Changing a minibinder against flagellar FliJ

The target is the flagellar FliJ protein from Caldicoprobacter.

Target sequence: MAKFKFSLDILLKVNKLKKRQVEAEYAKAQKELDKQLSILSGLLDEYQELTANMGHLAAKGTTVNDIRLYSSYFHMLQRRIKYQEQVVAQATKYLDDIKARLTGLIREVNVLSEMKERQYYAYRVEMERRHQKVVDEYAGYKIYRQGGLLNGGI

Starting binder sequence: SPLFTALVNLQYDVTQGIIDNGKNDEDAQEALRIVLEAIESGTITPEEIEEVDRLQQKSIDKLKERVKKAKKGSK

Structure prediction before any mutation:
């Protein structure tokens, strides 16, 4: 039995395994980025609420000391937002790097898979041609022997 | 008055924070210009206060929209 061999089959199998691993990493990185974006959104909501209340501070009978406390809270919140933006930027970069790796693996797997399919089809066509040739030769031999028996039998 | 000074300085701090977090935001830059002029002159009109509030809100809305778009694009 002539068995089909694809010389790059080990490379194809390794790249398929790597692709599955990177796909799992991609999904995990997407979830992490979504989490960090939700945290940032909440901080921006809090910041917006504080800015919306500034116009009413004097009307509430606010003191200089109250304004100082408000200001300290704004500074702390601004620092938290700035830090969270850095966290989001890092998560985005990580996701982009994984996406680039996955794109490369998808391309490599597709190229190798197509090469293997083309080679396998050519192999199947040649094996069928050889099998039919053997069948045709055997059929001719049977006819010859039957004819020979009828003619030479005697 | 000390209260007026404190309130205008708070507006400066908030606006500068928006700029630091939003980078080159034209609305926040205009709000900062108004606040800085008020500090220098010692006065601000009710119309200028409303405009600063509006510009700050518009800038914060843009930051929030960037986050919403980033969440949609992460899928």
């Amino acid at each position: 039995m002539a068995k089909f061999k694809f010389s790059l089959d080990i490379l194809l199998k390794v790249n398929k395994l790597k692709k599955r691993q990177v796909e799992a990493e991609y999904a995990k990185a997407q979830k992490e980025l979504d989490k960090q974006l939700s945290i940032l959104s909440g901080l921006l909501d809090e910041y917006q609420e504080l800015t919306a209340n500034m116009g009413h501070l004097a009307a509430k009978g606010t003191t200089v000391n109250d304004i100082r406390l408000y200001s300290s809270y704004f500074h702390m919140l601004q620092r938290r937002i700035k830090y969270q933006e850095q966290v989001v930027a890092q998560a985005t970069k990580y996701l982009d790097d994984i996406k680039a790796r996955l794109t490369g693996l998808i391309r490599e797997v597709n190229v190798l898979s197509e090469m293997k399919e083309r080679q396998y089809y050519a192999y199947r066509v040649e094996m069928e041609r050889r099998h039919q040739k053997v069948v045709d030769e055997y059929a001719g031999y049977k006819i010859y022997r039957q004819g020979g028996l009828l003619n030479g039998g005697i | 008055s000390p209260l007026f000074t404190a309130l205008v300085n708070l507006q400066y701090d908030v606006t500068q924070g928006i700029i630091d977090n939003g980078k080159n935001d034209e609305d926040a830059q205009e709000a900062l210009r108004i606040v800085l002029e008020a500090i220098e002159s010692g006065t601000i009109t009710p119309e200028e206060i409303e405009e600063v509030d509006r510009l700050q809100q518009k800038s914060i809305d843009k930051l929030k929209e960037r986050v919403k778009k980033a969440k949609k694009g992460s899928k």

Every structure and outcome here is computed, so the verdicts reflect predicted interfaces and not measured affinities.

1. What does Ile60Tyr/Ala70Val do to the starting binder, our first reference? Both positions lie in its third helix, where Ile60 rests against the target's Tyr47, Gln48 and Thr51, and Ala70 against target Leu37. Prediction: The mutant scores far below the reference and has no reliable placement on the target. Tyrosine may fit poorly in the space isoleucine fills, but the two changes are not tested apart.

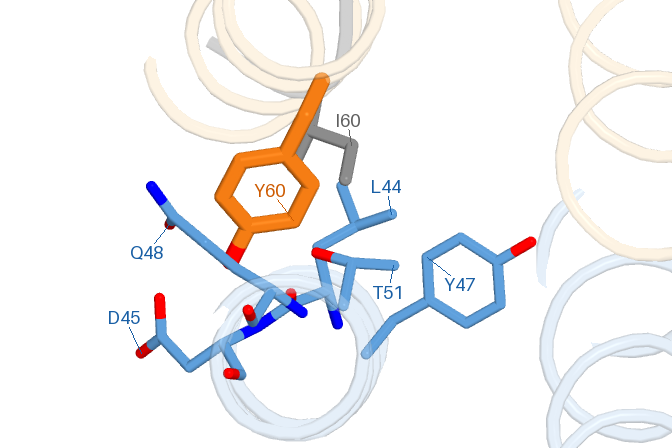
Ile60Tyr overlaid on the earlier pose, with the old side chain gray, the new one orange and target residues, including Tyr47, Gln48 and Thr51, blue. Only one of the repeated predictions is pictured each time, with dashes for its possible hydrogen bonds; some don't hold up in repeat predictions, and the text doesn't count them.

2. How does Ile18Lys/Ser74Leu fare? Ile18, in the binder's first helix, touches target Tyr47, while Ser74, in the third, meets target Leu33 and hydrogen-bonds to Gln30 and Asp34. Prediction: It scores far below the reference, with no dependable pose. One change puts a charge at a hydrophobic contact and the other removes a hydroxyl group, so either could be responsible.

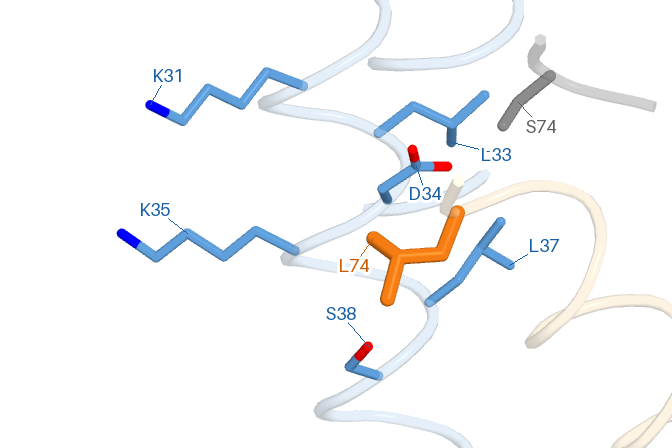
Ser74Leu laid onto the earlier pose near target Leu33, Asp34 and Leu37.

3. What about Asp53Asn alone? This aspartate in the binder's third helix has no consistent contact with the target. Prediction: The mutant scores above the reference and takes its place. Asn53, similar in shape but uncharged, only grazes the target's Thr51, Ala52 and Gly55, and such faint contacts do not explain the gain.

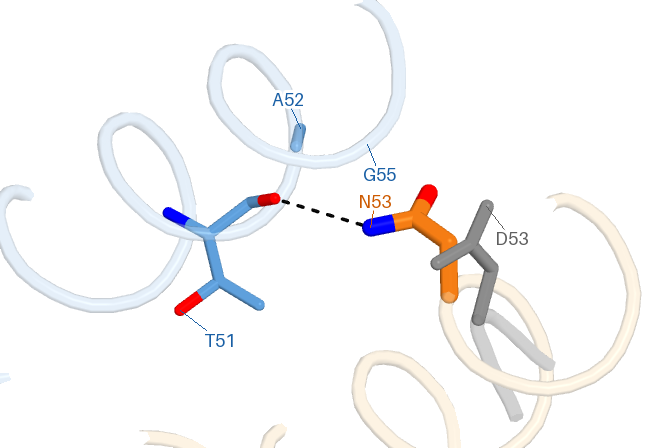
Asp53Asn beside target Thr51, Ala52 and Gly55.

4. What follows from reversing a charge with Lys71Glu? The binder's Lys71, in the third helix, lies against target Leu37 and hydrogen-bonds to Ser38. Prediction: This scores level with the reference, which stays. Glu71 keeps the Leu37 contact but loses the hydrogen bond, and a backbone hydrogen bond appears between binder Gly17 and target Gln78. The bond to Ser38 seems dispensable, unless the new one offsets its loss.

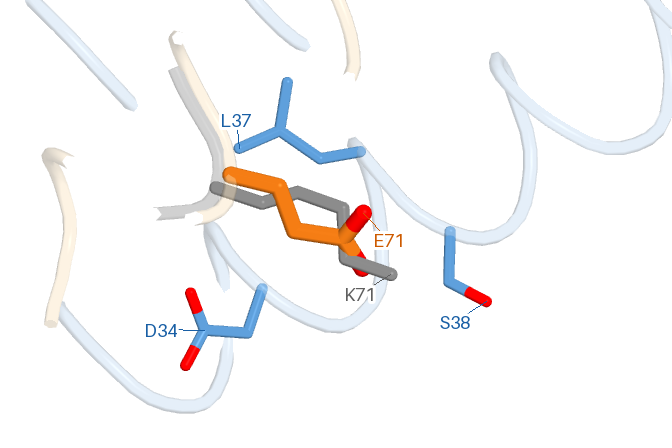
Lys71Glu with target Asp34, Leu37 and Ser38.

5. How does Gln56Lys compare? Gln56, in the binder's third helix, just brushes the target's Thr51 and Met54. Prediction: The score falls far below the reference, and the binder's position becomes uncertain. A positive charge may be unwelcome beside these uncharged residues, though the light original contacts do not account for so large a drop.

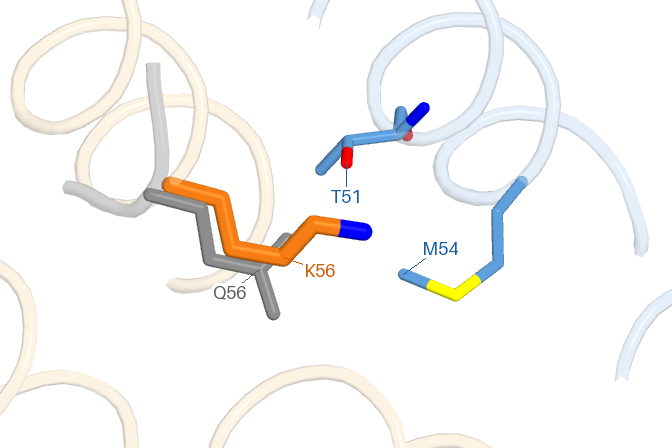
Gln56Lys superimposed on the earlier pose, next to target Thr51 and Met54.

6. What happens when Leu10Tyr/Val14Leu enlarges two side chains in the first helix? Leu10 touches the target's Met54, Ile67 and Ser71, and Val14 touches its Met54 and Phe74. Prediction: The mutant scores about even with the reference and is not kept. Tyr10 adds target Tyr70 to the old contacts, while Leu14 holds on to target Phe74 and trades Met54 for Tyr47 and Thr51. This largely hydrophobic patch appears to accept the larger pair without rewarding it.

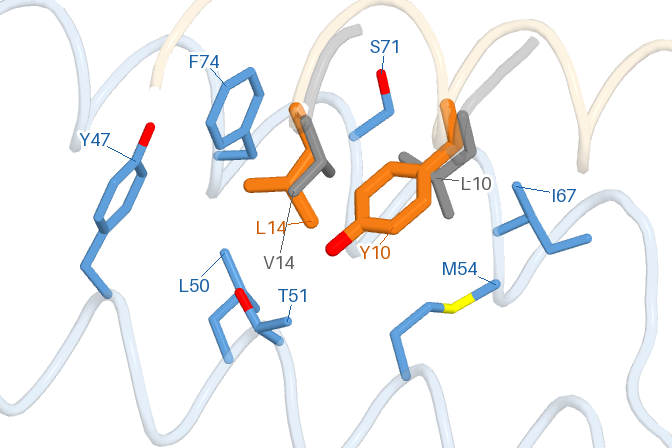
Leu10Tyr/Val14Leu among target Tyr47, Met54, Ile67 and Phe74.

7. Where does Ile60Gln/Lys64Leu land? Ile60 sits on target Tyr47, Gln48 and Thr51. One helical turn along, the binder's Lys64 lies against target Leu44, forms a salt bridge with Asp45 and hydrogen-bonds to Gln48. Prediction: It lands far below the reference, without a trustworthy pose. Glutamine makes a hydrophobic contact polar, and leucine can form neither of lysine's polar bonds, so both may contribute.

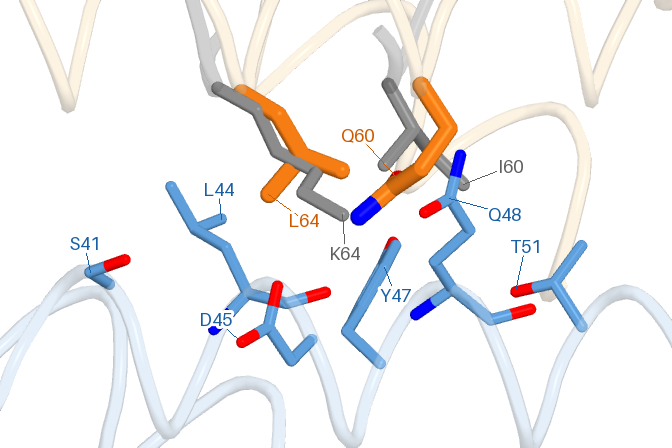
Ile60Gln/Lys64Leu placed on the earlier pose by target Leu44, Asp45, Tyr47 and Gln48.

8. What is the effect of Lys64Arg/Val67Ala? Lys64 engages target Leu44, Asp45 and Gln48, and Val67, also in the binder's third helix, nestles among target Leu37, Leu40, Ser41 and Leu44. Prediction: The pair scores below the reference. Arg64 preserves the salt bridge and hydrogen bond, but Ala67 scarcely reaches the leucines, and binder Leu7 loses contact with target Ile67. Reduced hydrophobic packing at binder position 67 is the likelier cause, though arginine may share the blame.

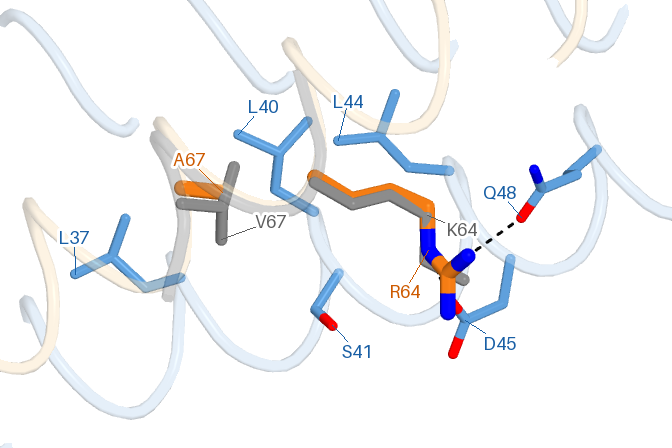
Lys64Arg/Val67Ala facing target Leu37, Leu40, Leu44 and Asp45.

9. What does Gln57Met/Ile60Glu bring? In the binder's third helix, Gln57 hydrogen-bonds to target Gln48, including its backbone, and Ile60 touches target Tyr47, Gln48 and Thr51. Prediction: No convincing complex emerges, and the mutant scores far below the reference. Burying glutamate's charge where isoleucine sat is probably costly, and methionine cannot reproduce glutamine's side-chain hydrogen bonds.

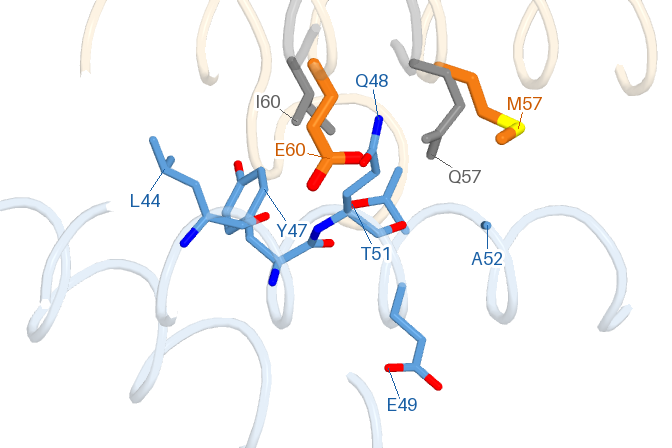
Gln57Met/Ile60Glu overlaid on the earlier pose near target Tyr47, Gln48 and Thr51.

10. How does the binder respond to Val14Leu/Asn53Ala? Val14 contacts target Met54 and Phe74, while Asn53 skims target Thr51, Ala52 and Gly55. Prediction: Its score drops far below the reference, and its pose is unresolved. Leu14 is tolerated alongside Tyr10 in mutant 6, so either alanine is the problem or the leucine depends on what accompanies it.

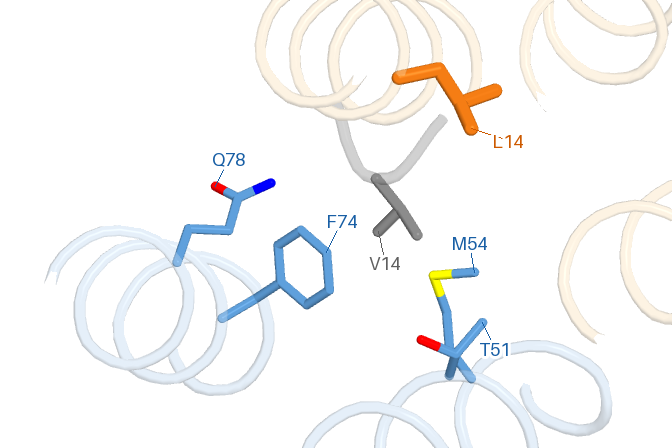
Val14Leu laid onto the earlier pose beside target Thr51, Met54 and Phe74.

11. And Val14Leu/Ser74Asn? Val14 again starts against target Met54 and Phe74, and Ser74 against target Gln30, Leu33 and Asp34. Prediction: This mutant also scores far below the reference and cannot be placed reliably. Asparagine may be too large to stand in for serine, but the recurrence of Leu14 without Tyr10 makes that change a suspect too.

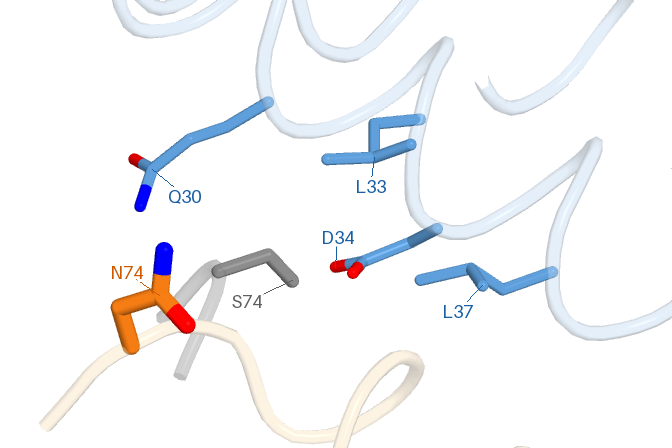
Ser74Asn set on the earlier pose with target Gln30, Leu33 and Asp34.

12. What comes of Leu63Ala/Lys64Glu? These neighbours in the binder's third helix both touch target Leu44, and the lysine also bonds to target Asp45 and Gln48. Prediction: The result is far below the reference, with no settled pose. Glutamate would be expected to repel Asp45, while alanine offers Leu44 less hydrophobic surface.

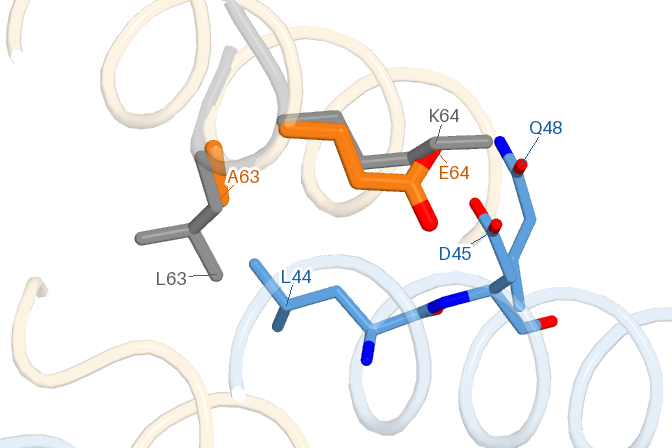
Leu63Ala/Lys64Glu superimposed on the earlier pose by target Leu44, Asp45 and Gln48.

13. What does Lys64Phe do by itself? An aromatic ring replaces the lysine that lies along target Leu44 and bonds to Asp45 and Gln48. Prediction: It scores far below the reference, leaving the binding arrangement uncertain. This single change shows that binder position 64 matters. Phenylalanine supplies hydrophobic surface but no charged tip, which suggests that the polar bonds, or a slender and flexible shape, are needed.

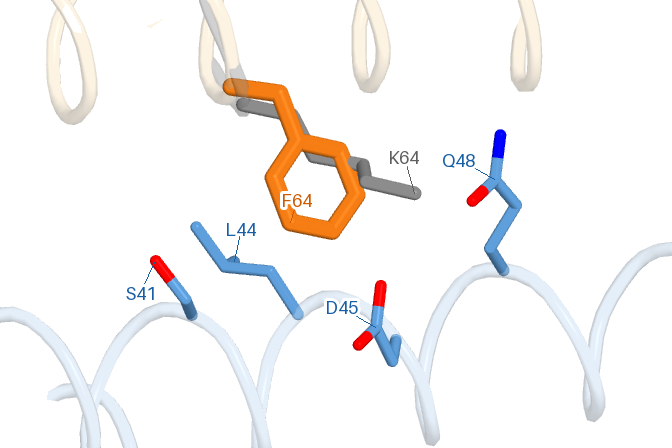
Lys64Phe with target Leu44, Asp45 and Gln48.

14. How does Gln57Gly/Ile60Met turn out? Gln57 hydrogen-bonds to target Gln48, and Ile60 leans on target Tyr47, Gln48 and Thr51. Prediction: The mutant scores far below the reference, although it still docks. Gly57 has only a backbone hydrogen bond to target Gln48, and Met60 swaps target Thr51 for Leu44. The binder's Leu10 and Val14 even gain contacts with target Tyr70 and Tyr47, respectively. Glycine may loosen the helix, or methionine may fit less snugly than branched isoleucine.

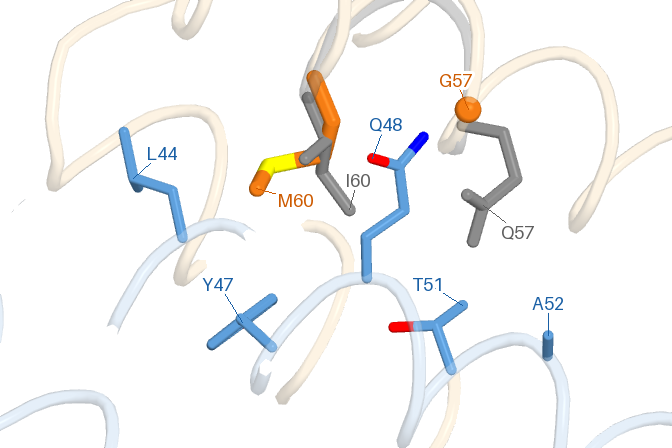
Gln57Gly/Ile60Met against target Leu44, Tyr47, Gln48 and Thr51.

15. Where does Asp61Asn/Ala70Val stand? In the binder's third helix, Asp61 hydrogen-bonds to target Gln48 and Ala70 touches target Leu37. Prediction: It scores on a par with the reference and is set aside. Both new residues keep those contacts, while binder Val67 loses target Ser41. Valine seems acceptable at position 70, which points to Ile60Tyr as the likely trouble in mutant 1.

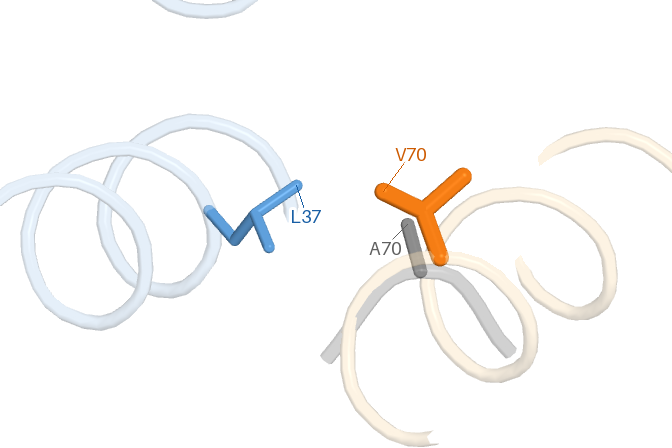
Ala70Val next to target Leu37.

16. What happens with Asn53Asp/Gly73Lys, which restores the original aspartate? Asn53 lightly touches target Thr51, Ala52 and Gly55, and Gly73, late in the binder's third helix, has no lasting contact. Prediction: The score roughly matches the reference, so Asn53 and Gly73 stay. Asp53 makes the same faint contacts, and Lys73 finds no steady partner. Given mutant 3, either lysine compensates in a way the contacts do not show, or asparagine's advantage is not robust.

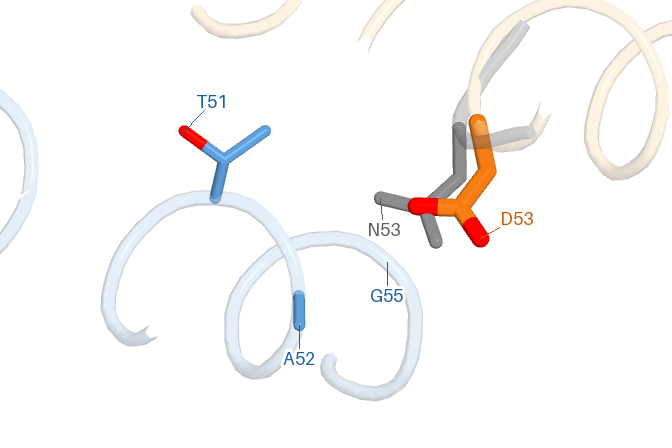
Asn53Asp beside target Thr51, Ala52 and Gly55.

17. What do two added positive charges, Asn21Arg/Gln57Lys, do? Asn21, in the binder's first helix, only grazes target Tyr47, Gln78, Ile81, Lys82 and Glu85, while Gln57 hydrogen-bonds to target Gln48. Prediction: The mutant scores above the reference, and both changes are carried forward. Arg21 lies against target Ile81, hydrogen-bonds to Gln78 and forms a salt bridge with Glu85. Lys57 rests on target Gln48 with a backbone hydrogen bond. Elsewhere, binder Leu10, Val14 and Ile49 gain target Tyr70, Tyr47 and Ala58, respectively, while binder Asp13 and Ile60 lose target His75 and Thr51. Arginine's long reach to an acidic partner is a plausible reason, though this pair cannot assign the credit.

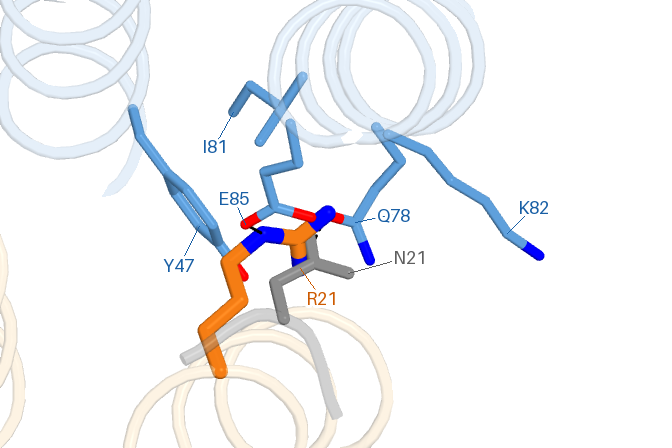
Asn21Arg near target Gln78, Ile81 and Glu85, with the old binder laid onto the new pose.

18. How does Lys57Gln/Ala70Met compare with this new reference? Lys57 contacts target Gln48, and Ala70 contacts target Leu37. Prediction: The two score about the same, and the reference holds. Gln57 hydrogen-bonds to target Gln48 and Thr51, and Met70 stays on target Leu37. Binder Ile60 and Ser74 regain target Thr51 and Asp34, while binder Leu7 and Val14 lose target Ile67 and Tyr47. Giving up lysine at no evident cost suggests that Arg21 drives the previous gain, provided methionine is not masking a loss.

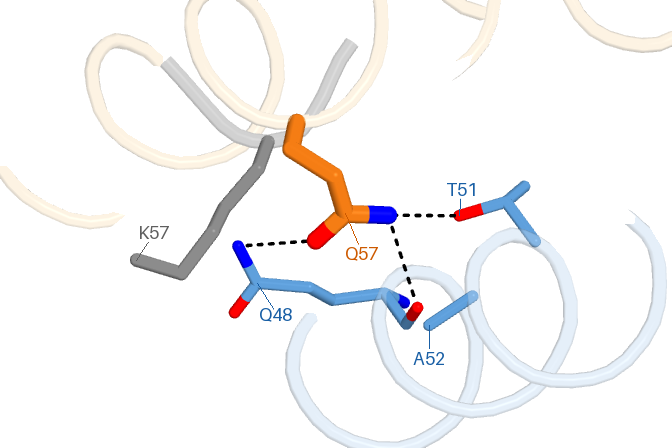
Lys57Gln with target Gln48, Thr51 and Ala52.

19. What about Lys68Ala/Ala70Met? In the binder's third helix, Lys68 has no regular target contact, and Ala70 meets target Leu37. Prediction: This mutant scores level with the reference and is not adopted. Ala68 likewise lacks a steady partner, and Met70 touches the same leucine that alanine does. Position 70 appears to have spare room that offers little reward for filling it.

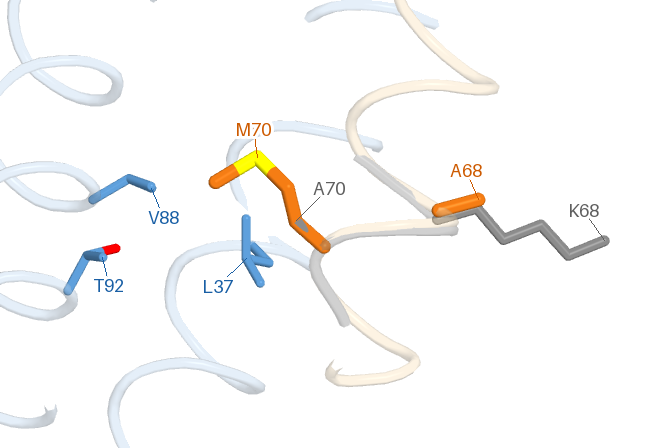
Lys68Ala/Ala70Met shown with target Leu37, Val88 and Thr92.

The best design overall is mutant 17, which carries Asn21Arg/Asp53Asn/Gln57Lys. It scores above the starting binder, and its interface is predicted with confidence.

Final binder sequence: SPLFTALVNLQYDVTQGIIDRGKNDEDAQEALRIVLEAIESGTITPEEIEEVNRLQKKSIDKLKERVKKAKKGSK

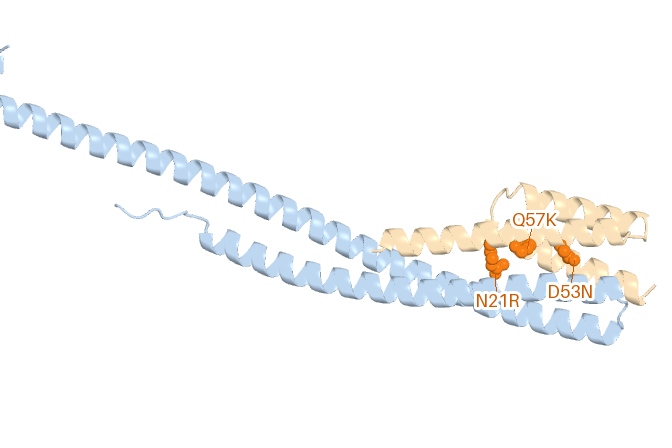
The whole final complex, with the target pale blue, the binder pale orange and the side chains that differ from the start as orange spheres.

For this target, the predictions favor hydrophobic contacts along two binder helices, with positive charges placed to meet acidic residues. On the third helix, they favor isoleucine at 60 against target Tyr47 and Gln48, a long positive side chain at 64 for target Asp45, and probably valine's bulk at 67 among the target's leucines. On the first helix, Leu10 and Val14 cover the patch around target Met54, Ile67 and Phe74, and arginine at 21 reaches target Glu85.

The predictions are more relaxed elsewhere on the binder, accepting glutamine or lysine at 57, alanine, valine or methionine at 70, and either charge at 71. Asparagine at 53 helps in one comparison, for no clear structural reason.

The clearest changes to avoid are lysine at binder position 56 and phenylalanine at 64. Every mutant that removes the positive charge at 64 scores far below its reference. So does every mutant that replaces Ile60 or Ser74, or introduces Leu14 without Tyr10, although each of those carries a second change. The predictions therefore favor preserving the binder's central packing and its salt bridge to target Asp45, while adding a charged contact with target Glu85.